How can a small protein hold a surface where aromatic rings lie among charged side chains? The target, a putative restriction endonuclease domain-containing protein from Pseudomonadota, presents such a mixture across its strands and a neighboring helical region. A binder has to cover the nonpolar parts while supplying partners for the polar groups it takes away from water.

Target sequence: MNVLAKPVLGLEAFLAWENEQPERHEFHRGEVFAMVGARRVHAVVVDNLRAGLRQHVKGSGCRVFGESAKLQIGDDTVLYPDVFVTCDKADLATDIVFRSPLLVVEVLSPSTVAYDRGLKFALYRRVPSLREYLVVDPDSRRVEAFRRDAAGQWFIHDMSESDTLEVACLDGRIPMSELFDGVDAPPVA

Starting minibinder, 87 residues: SKEKALGNKDSAFEYVVYRVDKAVKAGFDIKELKKIFALYYLLLLAFGLTKEEIIEKSLFWGEKLLKEGKLLLSQVFFEAAEELKNQ

Here is the predicted structure of the unmutated complex.
Amino acid sequence: MNVLAKPVLGLEAFLAWENEQPERHEFHRGEVFAMVGARRVHAVVVDNLRAGLRQHVKGSGCRVFGESAKLQIGDDTVLYPDVFVTCDKADLATDIVFRSPLLVVEVLSPSTVAYDRGLKFALYRRVPSLREYLVVDPDSRRVEAFRRDAAGQWFIHDMSESDTLEVACLDGRIPMSELFDGVDAPPVA
Amino acid sequence: SKEKALGNKDSAFEYVVYRVDKAVKAGFDIKELKKIFALYYLLLLAFGLTKEEIIEKSLFWGEKLLKEGKLLLSQVFFEAAEELKNQ
């Protein structure tokens, strides 16, 4: 209930309800949020990224998942990351929710407020398995990686001027030209 | 520079300075620069800096950058501190 003060949905009730919905919703501590539609540019970058990542996980026991897959964080949050990679056996066998990605990628859209971006990273870093979080802004071509080391400390890397998207947790490289293939919008007059 | 430890509050803030400086060099105006600061402000909160700490670091960097003659960059941090104080 997003408007009135009252007992909020539990996560299990949300999952049951969400399974019956025609549109996607995210869940955080009893609040339900409708997901906004994506632009063509967002969809193109997500598709290019999944294709590139798929090449790097081929034969490794890892798989790439996208926008239709639920990620459960703790007992209070359910998100739909734009792209994530998991190598976890329970994740690879689930029909319901994923829990243990090593990589999450969010591709920014104009409908995403800066508040949501800060909150989402705070949520993703609660995932014990997460090694790397990528944020890609198709409009500015800004590309940033947040990487967790073995001691659990987070580092931010700016790849915006690089020719290559480095995916450290997979020892992978995707040319930026491939990541942004088909993204060239007409110049703004 | 391009890599900063987010668990170190000074280092995390220095990354914000770096990002705003890149935008200054790319020719962004003060309105656009303040939006960039606002984006990274939420990141700093998520990594545990308080509003008060961000105000303090913004004032420190505002003064430092002013002494270095980086007037527009300094202005972003002084205005950020003032706006945060008035929330």

Every complex here is a computed model, and every binding outcome is a prediction rather than a measurement. Each design is made from, and compared with, the best one so far, called the reference. Edits are always in the binder.

## Design 1: A5I

Problem: A5, in the binder's strand, rests against target F155. What happens to binding when the binder carries A5I?

Solution: Binding is predicted to deteriorate, and the model cannot place the binder reliably. Isoleucine may be too bulky for the space alanine occupies. The starting design remains the reference.

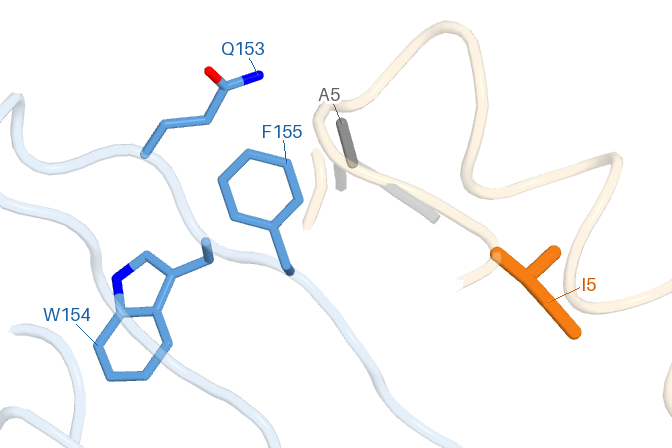
A5I laid onto the reference pose, with the old side chain gray, the new one orange, and target Q153, W154 and F155 blue. Throughout, dashed lines are the polar contacts of just the one model drawn; the text follows the consensus of the predictions, so the two can differ.

## Design 2: E3D

Problem: Binder E3, in the same strand, also touches target F155. True or false: the E3D variant would outperform the reference.

Solution: False, it is predicted to underperform, with no dependable bound arrangement. Aspartate keeps the charge but is one methylene shorter, so it may reach the ring less well.

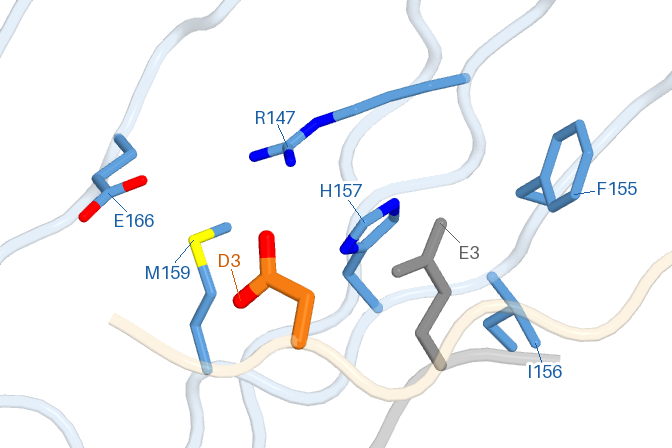
E3D laid onto the reference pose, near target residues including F155, I156 and H157.

## Design 3: K9L

Problem: K9, in the binder's first helix, has no lasting contact with the target. After K9L, how well does this binder bind?

Solution: Less well than before, by prediction, and its placement becomes uncertain. The contacts do not explain this loss.

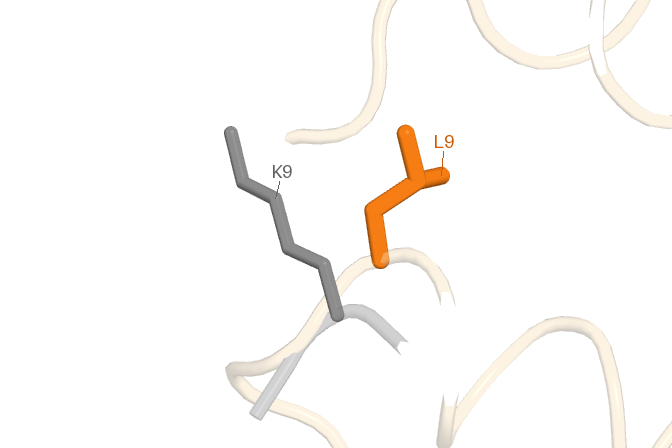
K9L, with no target residue close enough to be drawn.

## Design 4: E3R

Problem: E3R reverses the charge of the binder side chain lying against target F155. What does it do to affinity?

Solution: It lowers predicted affinity and leaves no trustworthy complex. Since aspartate also falls short, both the length and the charge of glutamate may matter here.

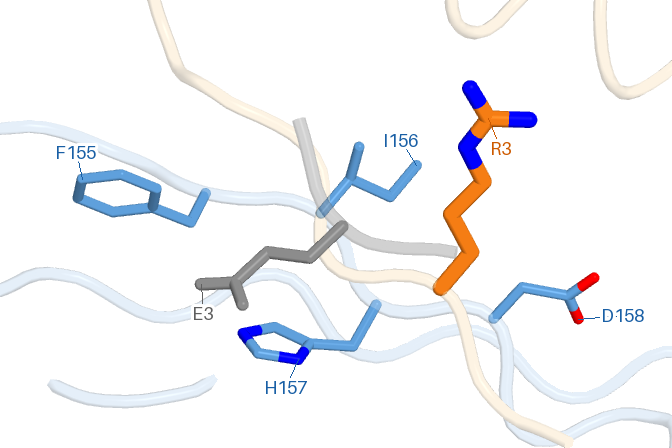
E3R laid onto the reference pose, beside target F155, I156, H157 and D158.

## Design 5: K4F

Problem: K4, in the binder's strand, forms a backbone-to-backbone hydrogen bond with target I156. Is K4F tolerated without loss of affinity?

Solution: Yes, and predicted affinity even improves. F4 keeps the same hydrogen bond, so the contacts offer no direct explanation. Phenylalanine may steady the strand or shield its pairing from water. The K4F design becomes the reference.

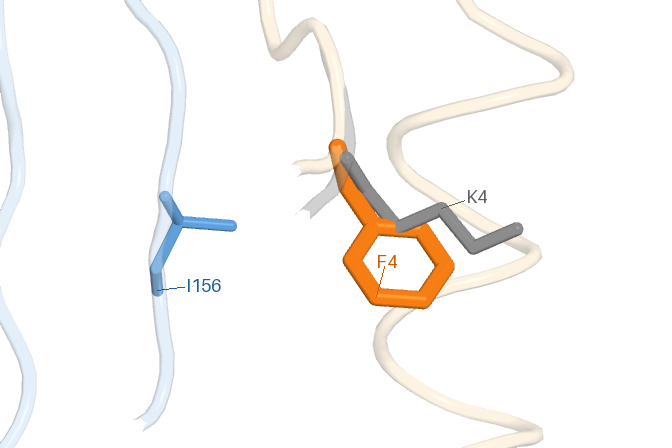
K4F beside target I156.

## Design 6: K2F

Problem: In the reference, binder K2 sits in the loop before the strand and makes a backbone hydrogen bond to target H157. What happens to binding with K2F?

Solution: Binding is expected to deteriorate. F2 only grazes target I156, H157 and D158, and the hydrogen bond is gone. The ring apparently finds too little to cover in return.

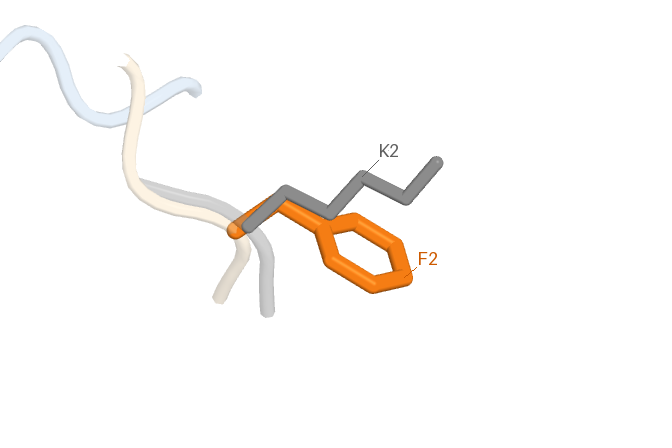
K2F, with no target residue near enough to appear.

## Design 7: R19S

Problem: R19, in the binder's first helix, forms a salt bridge with target D158 but lies near the similarly charged target R142. True or false: R19S would outperform the reference.

Solution: False, it is predicted to underperform badly, and the binder finds no convincing position. The salt bridge is probably worth much more than any relief from repulsion.

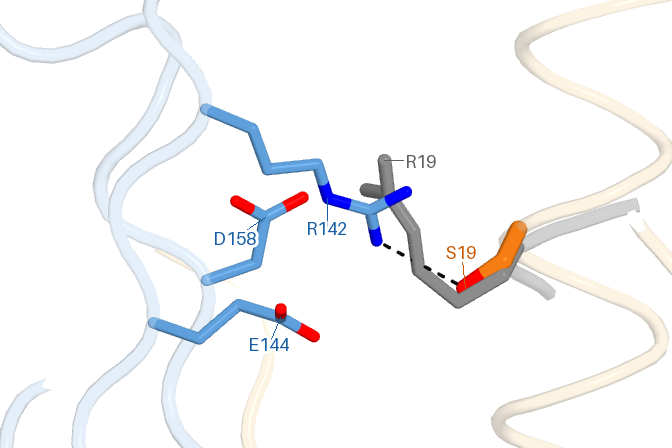
R19S with target R142, E144 and D158.

## Design 8: L43P

Problem: L43, in the binder's second helix, nestles against target F121 and F146. After L43P, how well does the binder bind?

Solution: Less well, the model predicts. P43 touches target R117 and G118 instead, while binder F47 gains target F146 and loses target R125 and W154. Proline probably both falls short of the aromatic rings and disturbs the helix.

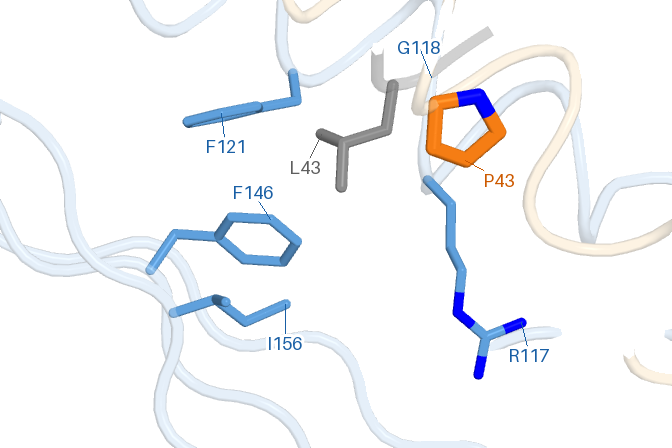
L43P with target R117, G118, F121, F146 and I156.

## Design 9: A5I alongside F4

Problem: With F4 in the reference, binder A5 still rests on target F155. What does A5I do to affinity in this setting?

Solution: It lowers predicted affinity again. I5 touches target Q153 as well as F155, and binder F4 now leans on target I156. Added contact need not mean a better fit, and the larger side chain may strain the strand pairing.

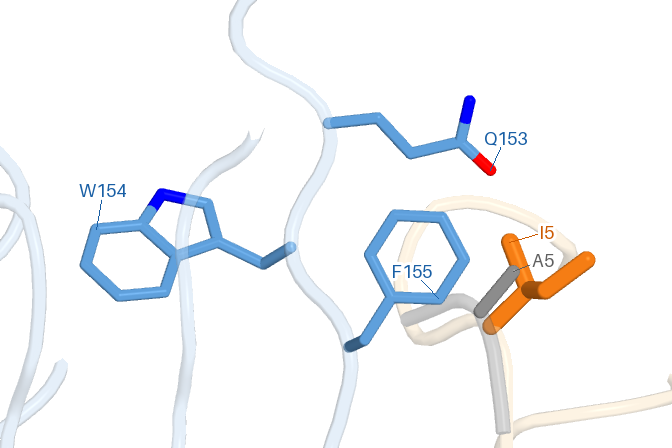
A5I beside target Q153, W154 and F155.

## Design 10: F4V

Problem: Binder F4 pairs with target I156 through the backbone. Is F4V tolerated without loss of affinity?

Solution: No, predicted affinity falls sharply, and the modeled complex becomes unreliable. Valine generally favors strands, so strand preference alone cannot explain this position. Phenylalanine and lysine both reach farther and lack a branch next to the backbone, and either feature may matter.

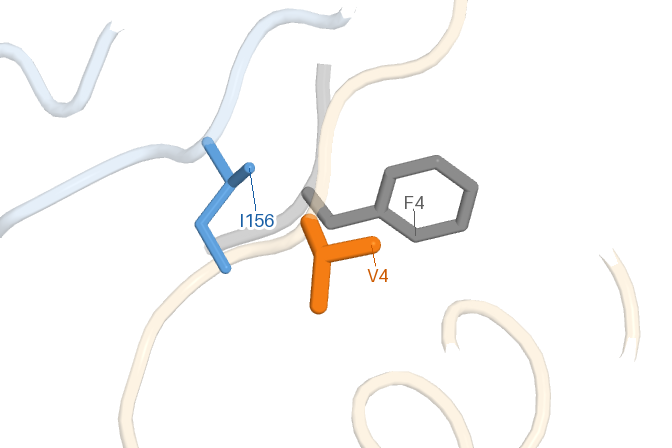
F4V beside target I156.

## Design 11: Y18E

Problem: Y18, in the binder's first helix, lies against target D158 and hydrogen-bonds to it. What happens to binding with Y18E?

Solution: Predicted binding deteriorates greatly, with no clear docking position. Glutamate removes the ring and its hydrogen-bond donor, and its negative charge probably repels target D158.

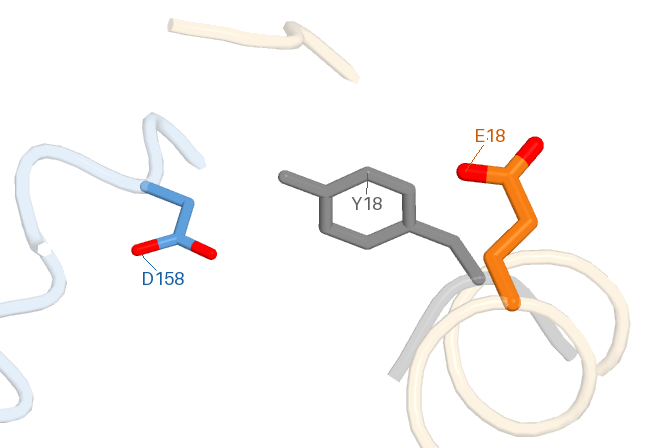
Y18E beside target D158.

## Design 12: Y15H

Problem: Y15, also in the binder's first helix, hydrogen-bonds to target E144 and presses against both it and target I156. True or false: Y15H would outperform the reference.

Solution: False, it is expected to bind far less well, and its position on the target is unresolved. Histidine can form hydrogen bonds, but is probably too short to serve both partners as tyrosine does.

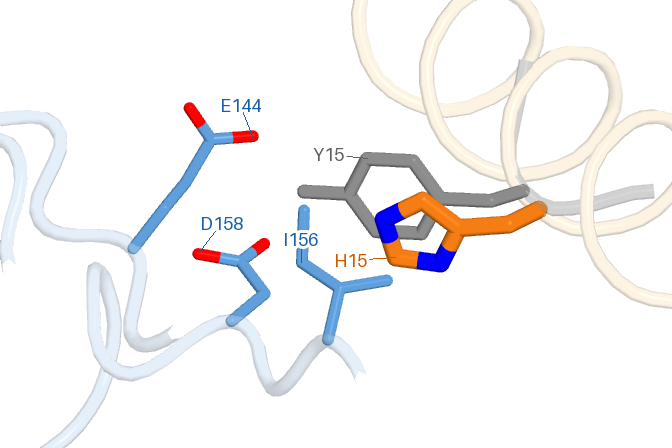
Y15H laid onto the reference pose, with target E144, I156 and D158.

## Design 13: L39S

Problem: L39, in the binder's second helix, lies against target R117. After L39S, how well does the binder bind?

Solution: Better than before, by prediction. S39 hydrogen-bonds to target R117, and binder Y40 gains a hydrogen bond to the same arginine. A small hydroxyl side chain probably suits that charged group better and leaves room for the tyrosine to reach it. K4F+L39S becomes the reference.

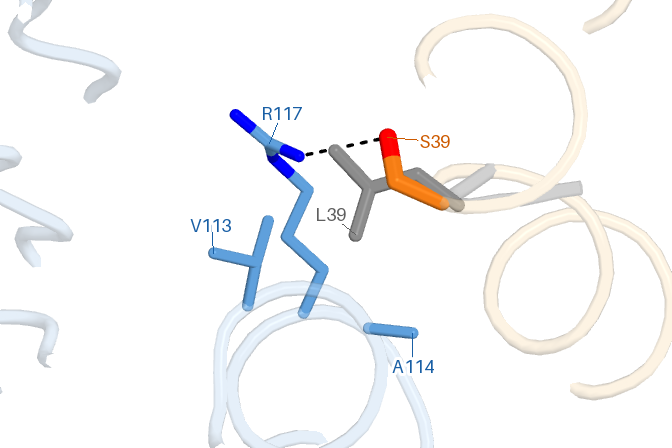
L39S with target V113, A114 and R117.

## Design 14: F47V

Problem: F47, farther along the binder's second helix, contacts target F121, R125 and W154. What does F47V do to affinity?

Solution: It raises predicted affinity. V47 only brushes target F121 and R125, but binder L6 now reaches target F121, and binder A46 meets target G118. Removing the large ring may let these neighbors settle closer. F47V joins the reference.

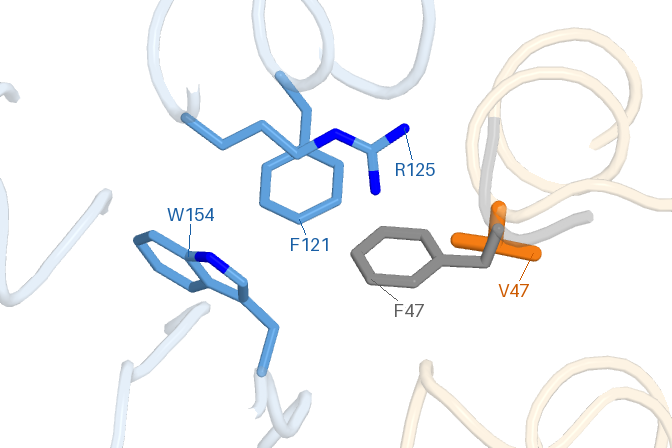
F47V with target F121, R125 and W154.

## Design 15: L43S

Problem: Binder L43 now sits against target R117, F121 and F146. Is L43S tolerated without loss of affinity?

Solution: No, much of the predicted affinity is lost, and no credible complex emerges. Serine, like proline, probably cannot fill the space by the aromatic rings, and it also brings a polar group to a nonpolar patch.

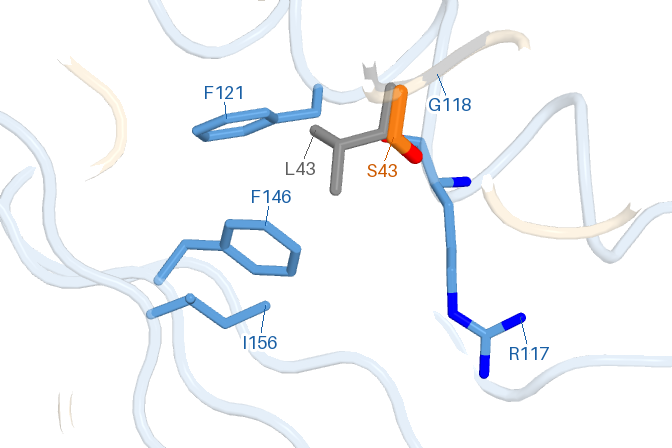
L43S with target R117, G118, F121, F146 and I156.

## What does this target want from a binder?

The best design is K4F+L39S+F47V, predicted to bind far better than the start.

Final sequence: SKEFALGNKDSAFEYVVYRVDKAVKAGFDIKELKKIFASYYLLLLAVGLTKEEIIEKSLFWGEKLLKEGKLLLSQVFFEAAEELKNQ

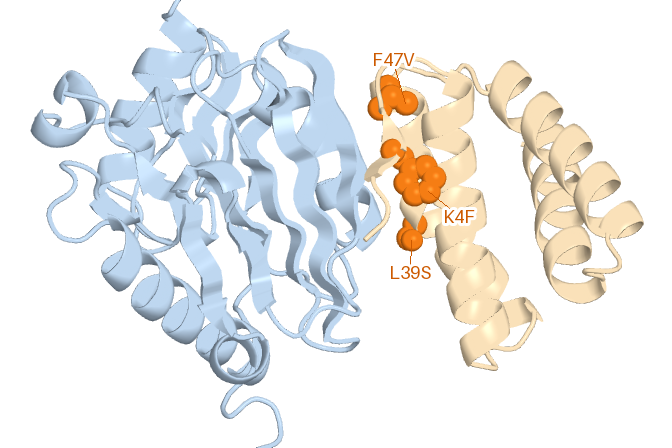
The whole final complex, with the target pale blue, the binder pale orange, and side chains that differ from the start as orange spheres.

Along the binder's strand and adjoining loop, the predictions favor backbone pairing from F4 to target I156 and from L6 to target W154, with the L6 side chain among the target's aromatic rings. Phenylalanine is the best residue tried at binder position 4, flanked by glutamate at 3 and a small alanine at 5, both against target F155.

In the binder's first helix, they favor long side chains that complement the target's acids: Y15 for target E144, and Y18 and R19 for target D158. Binder K22 adds a salt bridge to target E161, though no edit tests it.

In the second helix, they favor a nonpolar leucine at 43 against target F121 and F146, a small polar serine at 39 that joins binder Y40 in bonding to target R117, and valine over phenylalanine at 47.

The predictions argue against shortening binder residues 15, 18 or 19, facing target D158 with an acid, or putting proline or serine at binder position 43. They also disfavor valine at 4, isoleucine at 5, aspartate or arginine at 3, and the nonpolar replacements tried for binder K2 and K9.